# An antibody Fv against a Camelimonas lactis tail assembly chaperone

The binder covers a mostly helical surface of the tail assembly chaperone E/41/14-like protein from Camelimonas lactis, where nonpolar side chains lie among polar and acidic ones, next to a loop near the C-terminus. All structures and binding effects here come from computed models of the complex, not from measurement.

Target: MNSVTLSKPVTVSGQTYTTLTLREPKARDLLAGDHVTGETRKSYALMASLCDVELAVIEELALPDLQAVSEAFAAAMGNGQPPAGAGASQ

Starting Fv: VH: QVQLVQSGAEVKKPGSSVKVSCKASGGTFGNSPVGWVRQAPGQGLEWVGSVNPNSGVTNYARKFQGRVTITADKSSNIAYMELTSLRFEDTAVYYCARRGSDEDEGLFGFLSGAMDVWGQGTTVTVSS VL: QSALTQPPSASGSPGQSVTISCTGTYNDIEGFYFFSWYQQHAGKVPKLMIFEDNVRPSGVPDRFSGSKSGNTASLTVSGLQAEDEADYYCSSFGLLTQRYVFGGGTKLTVL

Computed backbone of the complex, before any changes:
């Protein structure tokens, strides 16, 4: 479980977010972008899916907070693959 | 105007390690991630990895995973890249670069991954 | 993206336009990518010319322009000048992967 404390809280639909928590990804999260238009919005939709928040929450993030969420997203999606020091497999 | 000043050239033997430093001068790294890119003689640019000096989060290219450690000391404004188990093919110029865009940003600033300020490069030669 | 393919060379005469292509290998799971272009004169450090696919940093002449269509980024240099002779590298950065890939570079010759 991966959490990001926001440097600037966001309020969407009457709810204020001070922390976003990224859950373990599921196959359905990869579909979150299918119903939005635009590459940027598709990327935000994927982040919103792992955070279990509305897309608008991601859209309202300050840029440093968006960077932190993007880093947490990459880690949750396995882009921190095991070190190649055990020998690379193809 | 931020400038990135790197440590001097290194000559190393195979199997040893090298640690290259990169200091922000005339400013700080601020919130900008620091990237490391190398260029072997006569070859193209190759990404090694990056570090966010605020969070300490790192990302490494797969070919370097397990051999590279990238760190940043926010208080001193110095970033480091250490590469271990050196091989002849690690001979290259190693650049640090500030990740982000200048005040002439598009919509995403440093989120775009652009490397807008580059250090002068550090030549690492691996020879027996 | 696992690789970016650029032509190894390009050429044009002064005053002409040259376009350098950069084609990636698409992978749906990786999401959105930003393309950047770097100019490198012999013996010099790289200089950012284009970021966010088509945005010019301050100080880059407007004869340099970038575009993206699908997995292909393009750098166009119009009004070609002798000083434009250099190596040009595209790069991609995945917001959701936090990883970079560089193209192999294109040597631009001004004839």
């Amino acid at each position: 479980m991966n959490s990001v404390t926001l440097s600037k809280p966001v309020t969407v639909s009457g709810q204020t977010y001070t922390t976003l928590t990224l859950r373990e990804p599921k196959a359905r999260d990869l579909l979150a972008g299918d119903h939005v238009t635009g590459e940027t919005r598709k990327s935000y939709a994927l982040m919103a899916s792992l955070c279990d928040v509305e897309l608008a929450v991601i859209e309202e993030l300050a840029l440093p907070d968006l960077q932190a969420v993007s880093e947490a997203f990459a880690a949750a999606m396995g882009n921190g693959q095991p070190p190649a020091g055990a020998g690379a497999s193809q | 105007q931020v400038q990135l000043v790197q440590s001097g050239a290194e000559v190393k033997k195979p199997g040893s390690s090298v640690k290259v430093s990169c200091k922000a001068s005339g400013g700080t790294f601020g919130n900008s991630p620091v990237g490391w890119v190398r260029q072997a003689p006569g070859q193209g640019l190759e990404w090694v990895g990056s570090v966010n000096p605020n969070s300490g989060v790192t990302n490494y290219a797969r070919k370097f995973q397990g051999r590279v450690t990238i760190t940043a000391d926010k208080s001193s404004n110095i970033a480091y890249m250490e590469l271990t188990s050196l091989r002849f093919e690690d001979t290259a110029v190693y650049y640090c670069a500030r990740r982000g865009s200048d005040e002439d940003e598009g919509l995403f600033g440093f989120l775009s991954g652009a490397m807008d300020v580059w250090g002068q490069g550090t030549t690492v030669t691996v020879s027996s | 993206q696992s690789a970016l393919t650029q032509p190894p060379s390009a050429s044009g005469s002064p005053g002409q336009s040259v376009t350098i292509s950069c084609t990636g290998t698409y992978n749906d799971i990786e999401g959105f990518y930003f393309f950047s272009w770097y100019q490198q004169h012999a013996g010099k450090v790289p200089k950012l010319m284009i970021f966010e696919d088509n945005v010019r940093p301050s100080g880059v002449p407007d004869r340099f322009s970038g575009s993206k269509s699908g997995n292909t980024a393009s750098l166009t240099v119009s009004g070609l000048q002798a000083e434009d002779e250099a190596d040009y590298y595209c790069s991609s950065f995945g917001l959701l992967t936090q990883r970079y890939v560089f193209g192999g570079g294109t040597k631009l010759t001004v004839l």

HC and LC mark the binder's heavy and light chains. Numbering is sequential along each chain and follows no antibody scheme. Each round is compared with the reference, the best design so far.

## Contacts along the target's helices

Round 1. Is HC F29→L / HC F108→Y a help, a hindrance or neither for binding?

Result: Neither, by prediction. In CDR-H3, HC F108 rests against target T40, and the tyrosine's hydroxyl allows a hydrogen bond there instead. HC position 29, in CDR-H1, has no steady target contact with either side chain. The starting design remains the reference.

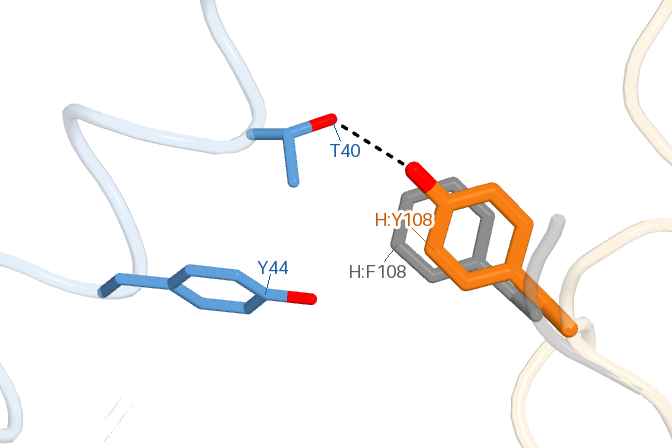
HC F108→Y beside target T40 and Y44, with the old side chain gray, the new one orange and the target's residues blue. These views use one predicted model apiece and draw its polar contacts as dashes; only those that persist from model to model count as bonds in the text.

Round 2. Does HC F110→W / LC L96→W rate as positive, negative or null for affinity?

Result: Strongly negative, the model suggests. LC L96, in CDR-L3, nestles among target S43, L46, M47 and F73, while HC F110, in CDR-H3, lies against target Q67. The variant cannot be placed reliably. Tryptophan may be too bulky at either site.

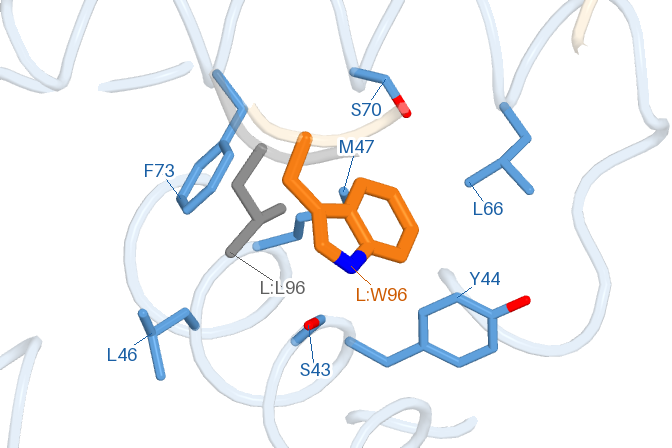
LC L96→W with target S43, Y44, L46, M47, L66, S70 and F73.

Round 3. Is binding diminished in the HC N52→H / HC V57→K variant?

Result: Yes, the prediction is greatly diminished binding. Both original CDR-H2 residues touch target E71, and HC N52 hydrogen-bonds to it. Lysine might seem a natural partner for glutamate, but no dependable pose emerges. Losing the asparagine's bond or the valine's nonpolar contact could be responsible.

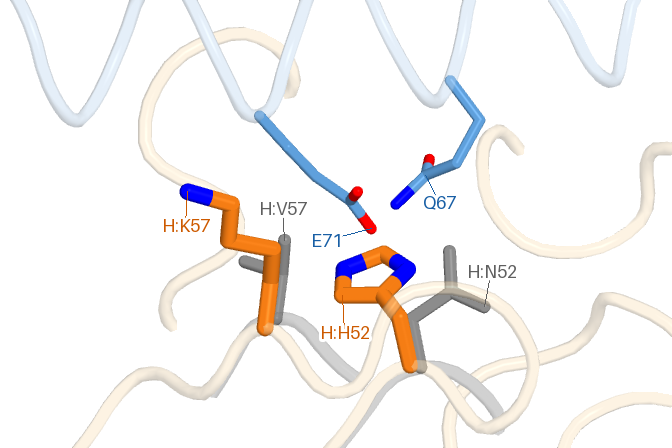
HC N52→H / HC V57→K laid onto the earlier design's pose, with target Q67 and E71.

Round 4. How should HC F110→I / LC L96→Q be ranked against the reference?

Result: Far below it in predicted binding. Again the complex is too uncertain to read new contacts. Glutamine would bring a polar amide to the largely nonpolar patch of target L46, M47 and F73, and isoleucine removes the ring that meets target Q67. Either could be costly.

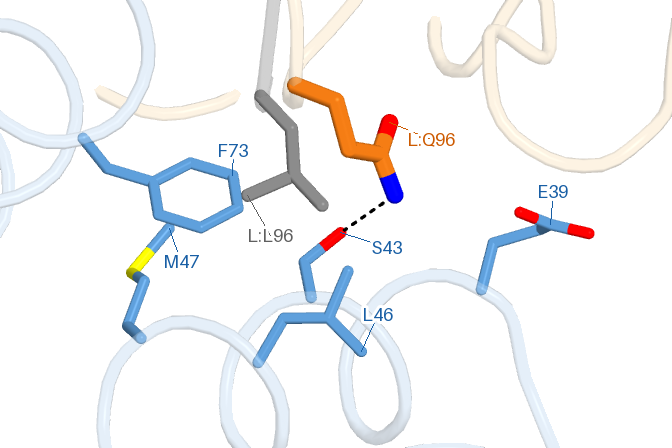
LC L96→Q with target E39, S43, L46, M47 and F73.

Round 5. What is the verdict on HC V57→E / HC F108→V: help, hindrance or neither?

Result: A predicted hindrance. The original residues touch target E71 and T40, respectively, and the variant finds no trustworthy placement. Glutamate may repel E71, while valine may be too short to reach T40.

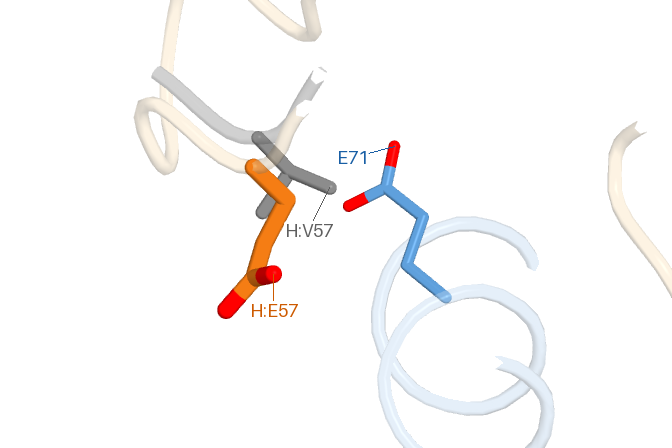
HC V57→E beside target E71.

Round 6. Is HC F108→Y / LC D28→P positive, negative or null for affinity?

Result: Positive, by prediction, and this variant becomes the reference. HC Y108 keeps its contact with target T40 and adds a hydrogen bond, while HC F110 gains contact with target P64. LC position 28 has no steady target contact before or after. The same tyrosine brought no net gain in round 1, so proline may help by stiffening CDR-L1, but neither mutation is tested alone.

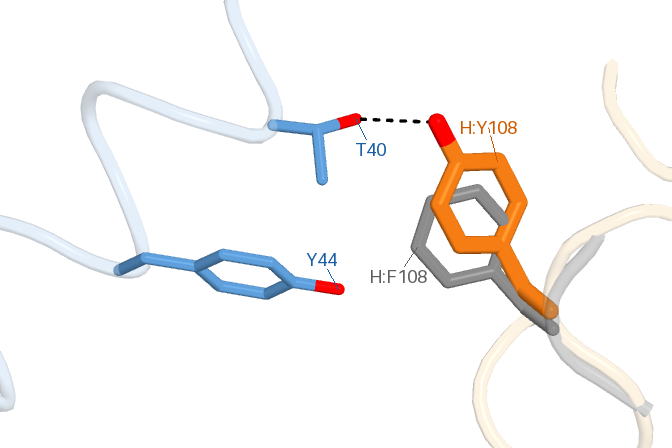
HC F108→Y beside target T40 and Y44.

## The heavy-chain loops and their light-chain neighbors

Round 7. Does HC S55→K / HC G56→I diminish binding?

Result: Yes, modelled binding is diminished. HC S55 hydrogen-bonds to target E71, whereas the lysine lies against target A68 instead. Isoleucine only grazes target P83, as glycine did. LC F32 gains contact with target T40, and HC F110 loses target P64. The missing bond to E71 is a plausible cause.

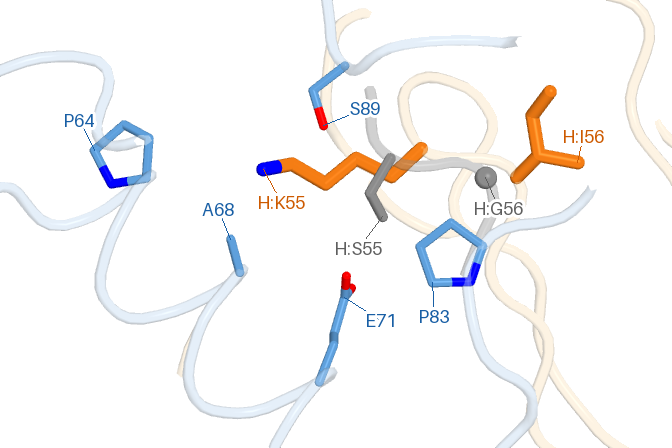
HC S55→K / HC G56→I with target P64, A68, E71, P83 and S89.

Round 8. Where does HC G106→E / LC F93→L rank against the reference?

Result: Below it in expected affinity. Neither original CDR3 residue holds a steady target contact, and only the glutamate comes to brush the target, at P64. LC Y33 gains target E39 and S43, while HC V57 loses target E71. The effect may be indirect, through loop shape.

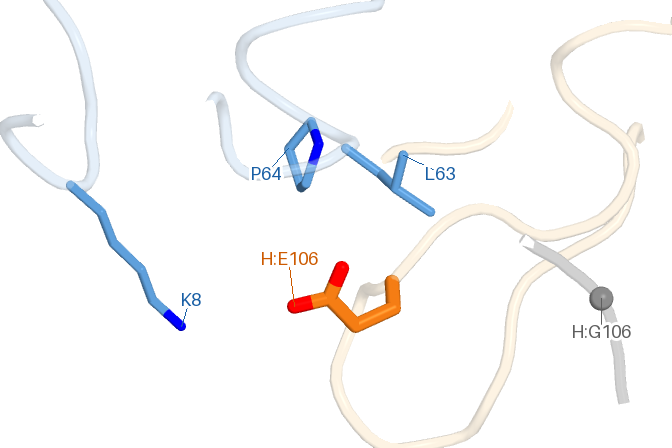
HC G106→E with target K8, L63 and P64, the old binder laid onto the new pose.

Round 9. Would HC V57→F / LC Y33→F help binding, hinder it or do neither?

Result: A large predicted help, making this the new reference. HC V57 touches target E71 and P83; phenylalanine keeps E71 and trades P83 for loop residues G80 and Q81. HC N59 now meets target G80 and hydrogen-bonds to its backbone, and LC R99 gains a hydrogen bond to target N79, though HC F110 loses target P64.

The flat ring plausibly bridges helix and loop, settling the loop against CDR-H2. LC position 33 makes no steady target contact with either residue, but an indirect contribution cannot be excluded.

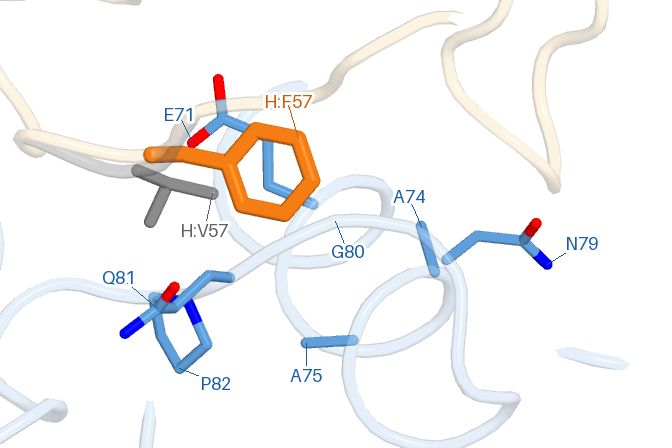
HC V57→F with target E71, A74, A75, N79, G80, Q81 and P82.

Round 10. How does HC R99→Y / HC L107→I rate for affinity: positive, negative or null?

Result: Negative, according to the model. In CDR-H3, HC R99 hydrogen-bonds to target Q67, and tyrosine keeps no steady contact. HC L107 sits against target L63, which isoleucine scarcely reaches. LC F33 gains target T40 as LC F32 loses target E39. Arginine's long reach and leucine's shape may both matter.

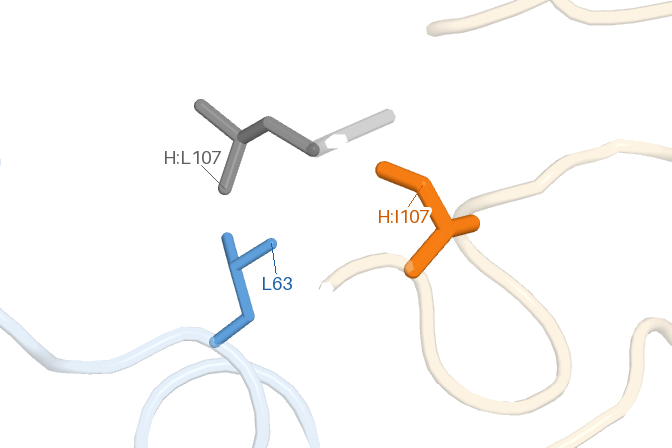
HC L107→I beside target L63, the old binder laid onto the new pose.

## CDR-L3 and the edges of the interface

Round 11. Is binding diminished by LC L95→Y / LC L96→I?

Result: Yes, sharply so in the prediction. LC L95 touches target Y44, M47 and S70. Tyrosine gives up Y44, reaches L66 and hydrogen-bonds to S70 and the L66 backbone. At LC position 96, isoleucine keeps target S43, L46 and F73 but loses M47. HC L111 also loses target L66, and LC Q98 loses target E71. The new hydrogen bonds apparently cannot make up for a disturbed nonpolar fit.

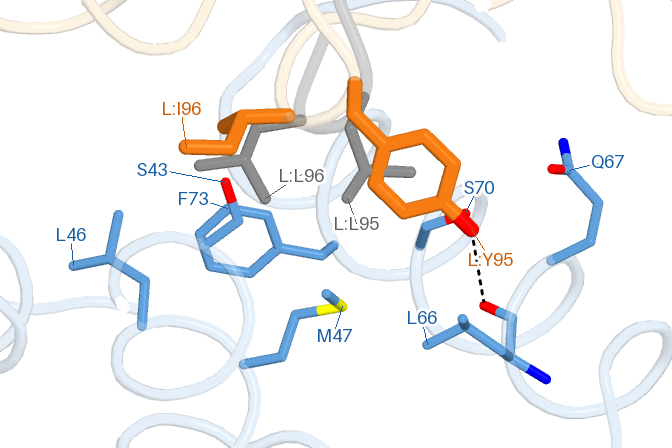
LC L95→Y / LC L96→I with target S43, L46, M47, L66, Q67, S70 and F73.

Round 12. How should HC P33→I / HC E103→Y be ranked against the reference?

Result: Level with it in predicted binding, so the reference stays. Neither original residue steadily touches the target. The CDR-H1 isoleucine just skims target Q67 and E71, and the CDR-H3 tyrosine finds no partner. Contact with target L66 passes from HC L111 to HC F110, seemingly an even trade.

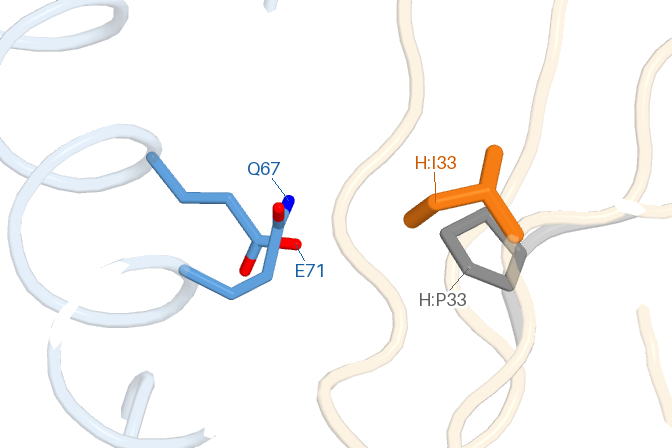
HC P33→I beside target Q67 and E71.

Round 13. Is HC F57→W / LC T97→V a help, a hindrance or neither?

Result: A hindrance, as modelled. Tryptophan keeps target E71 and Q81 and spreads onto A72, A75, P82 and P83, but leaves G80. HC N59 loses its bond to the target G80 backbone, while HC T58 gains bonds to target Q81 and HC N31 meets target P64. In CDR-L3, valine touches target N79 as threonine did. The larger ring may unseat the target loop, or threonine's hydroxyl may be missed.

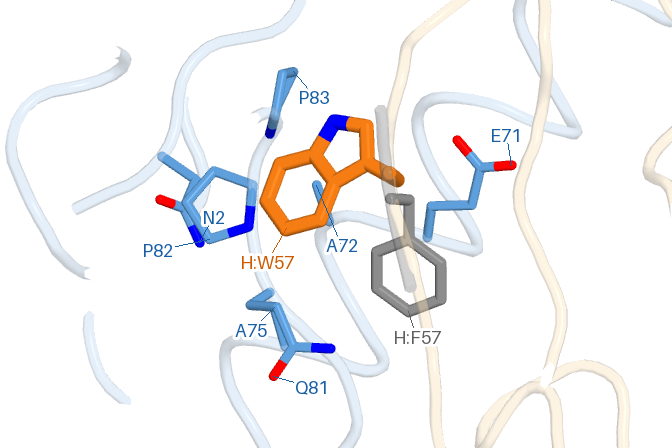
HC F57→W with target N2, E71, A72, A75, Q81, P82 and P83.

Round 14. Is the effect of HC E103→Y / LC I29→L on affinity positive, negative or null?

Result: Null, most likely, going by the prediction. In CDR-L1, isoleucine lightly touches target L30 and M77, and leucine settles more firmly against L30. HC position 103 still has no steady contact. Either nonpolar side chain seems adequate at LC position 29, and neither mutation is kept.

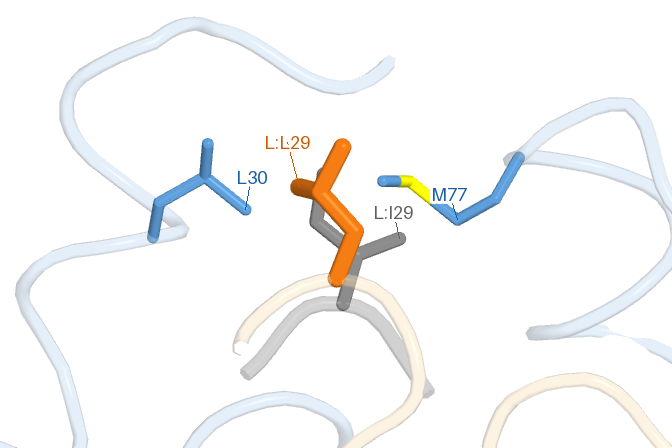
LC I29→L with target L30 and M77.

Round 15. Does the HC E103→Y / LC F34→I variant show diminished binding?

Result: No, computed binding is essentially undiminished, but no better, so the reference stands. Neither HC position 103 nor LC position 34, in CDR-L1, steadily contacts the target before or after, which probably explains the tolerance.

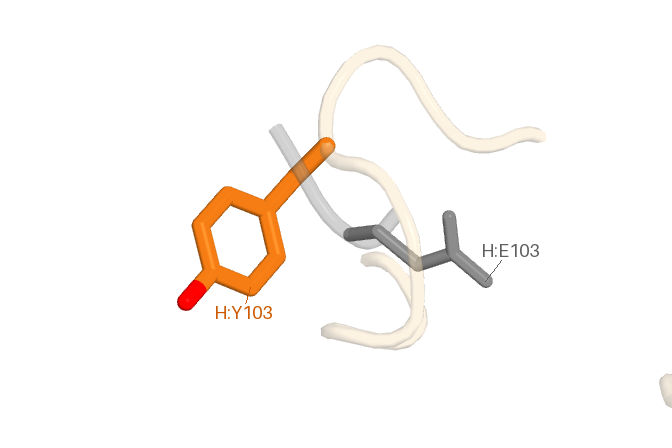
HC E103→Y, with no target residue close enough to be drawn.

Round 16. Where should HC G56→P / HC F57→S be placed relative to the reference?

Result: Far below it in predicted affinity. Serine touches and hydrogen-bonds to target E71 but gives up the ring's contacts with G80 and Q81. Proline loses glycine's faint touch on target Q81 and P83. The pose shifts: HC T58 and HC N59 lose their hold on the target loop, while HC L111 gains target Q67 and LC Q98 gains target S70. Removing the ring, constraining the backbone, or both may release the loop.

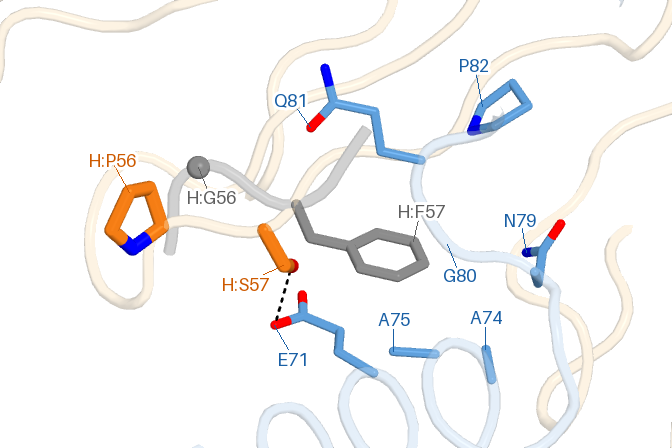
HC G56→P / HC F57→S with target E71, A74, A75, N79, G80, Q81 and P82.

## What the target asks of a binder

The best design is the round 9 variant, carrying HC V57→F / HC F108→Y / LC D28→P / LC Y33→F. Its modelled interface is confident, and its predicted binding is far better than the starting design's.

Final Fv: VH: QVQLVQSGAEVKKPGSSVKVSCKASGGTFGNSPVGWVRQAPGQGLEWVGSVNPNSGFTNYARKFQGRVTITADKSSNIAYMELTSLRFEDTAVYYCARRGSDEDEGLYGFLSGAMDVWGQGTTVTVSS VL: QSALTQPPSASGSPGQSVTISCTGTYNPIEGFFFFSWYQQHAGKVPKLMIFEDNVRPSGVPDRFSGSKSGNTASLTVSGLQAEDEADYYCSSFGLLTQRYVFGGGTKLTVL

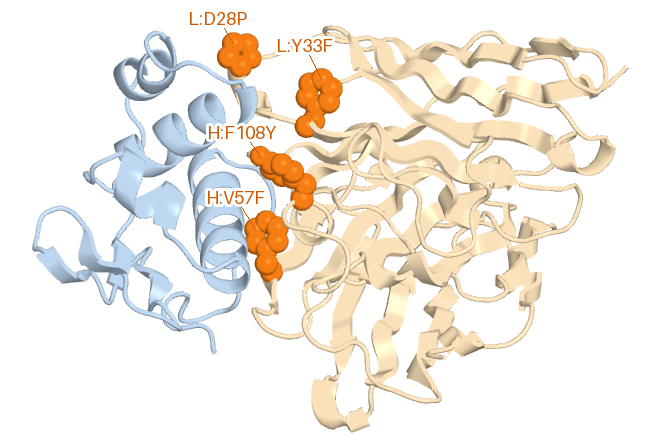
The whole final complex, with the target pale blue, the binder pale orange and the side chains that differ from the start as orange spheres.

Because mutations come in pairs, preferences at single positions are inferences. On the helices, the predictions favor leucines at LC 95 and 96, together covering target Y44, L46, M47 and F73. HC L107, F110 and L111 supply nonpolar cover around target L63 and L66, and LC F32 lies over target E39 and T40. Polar residues complete the fit: HC N52 and S55 bond to target E71, and HC R99 and LC Q98 to target Q67.

At the target loop, the predictions favor phenylalanine at HC 57, supported by hydrogen bonds from HC T58 and N59 to the backbone of target Q81 and G80, and from HC R62 and LC R99 to target N79. HC Y108, LC P28 and LC F33 are carried along, but none holds a steady target contact in the final model.

The predictions argue against replacing LC L96 or HC F110, giving up the hydrogen bonds from HC N52, S55 or R99, or putting a charged, tiny or oversized side chain at HC 57. They also warn against chasing new hydrogen bonds at the expense of a close nonpolar fit.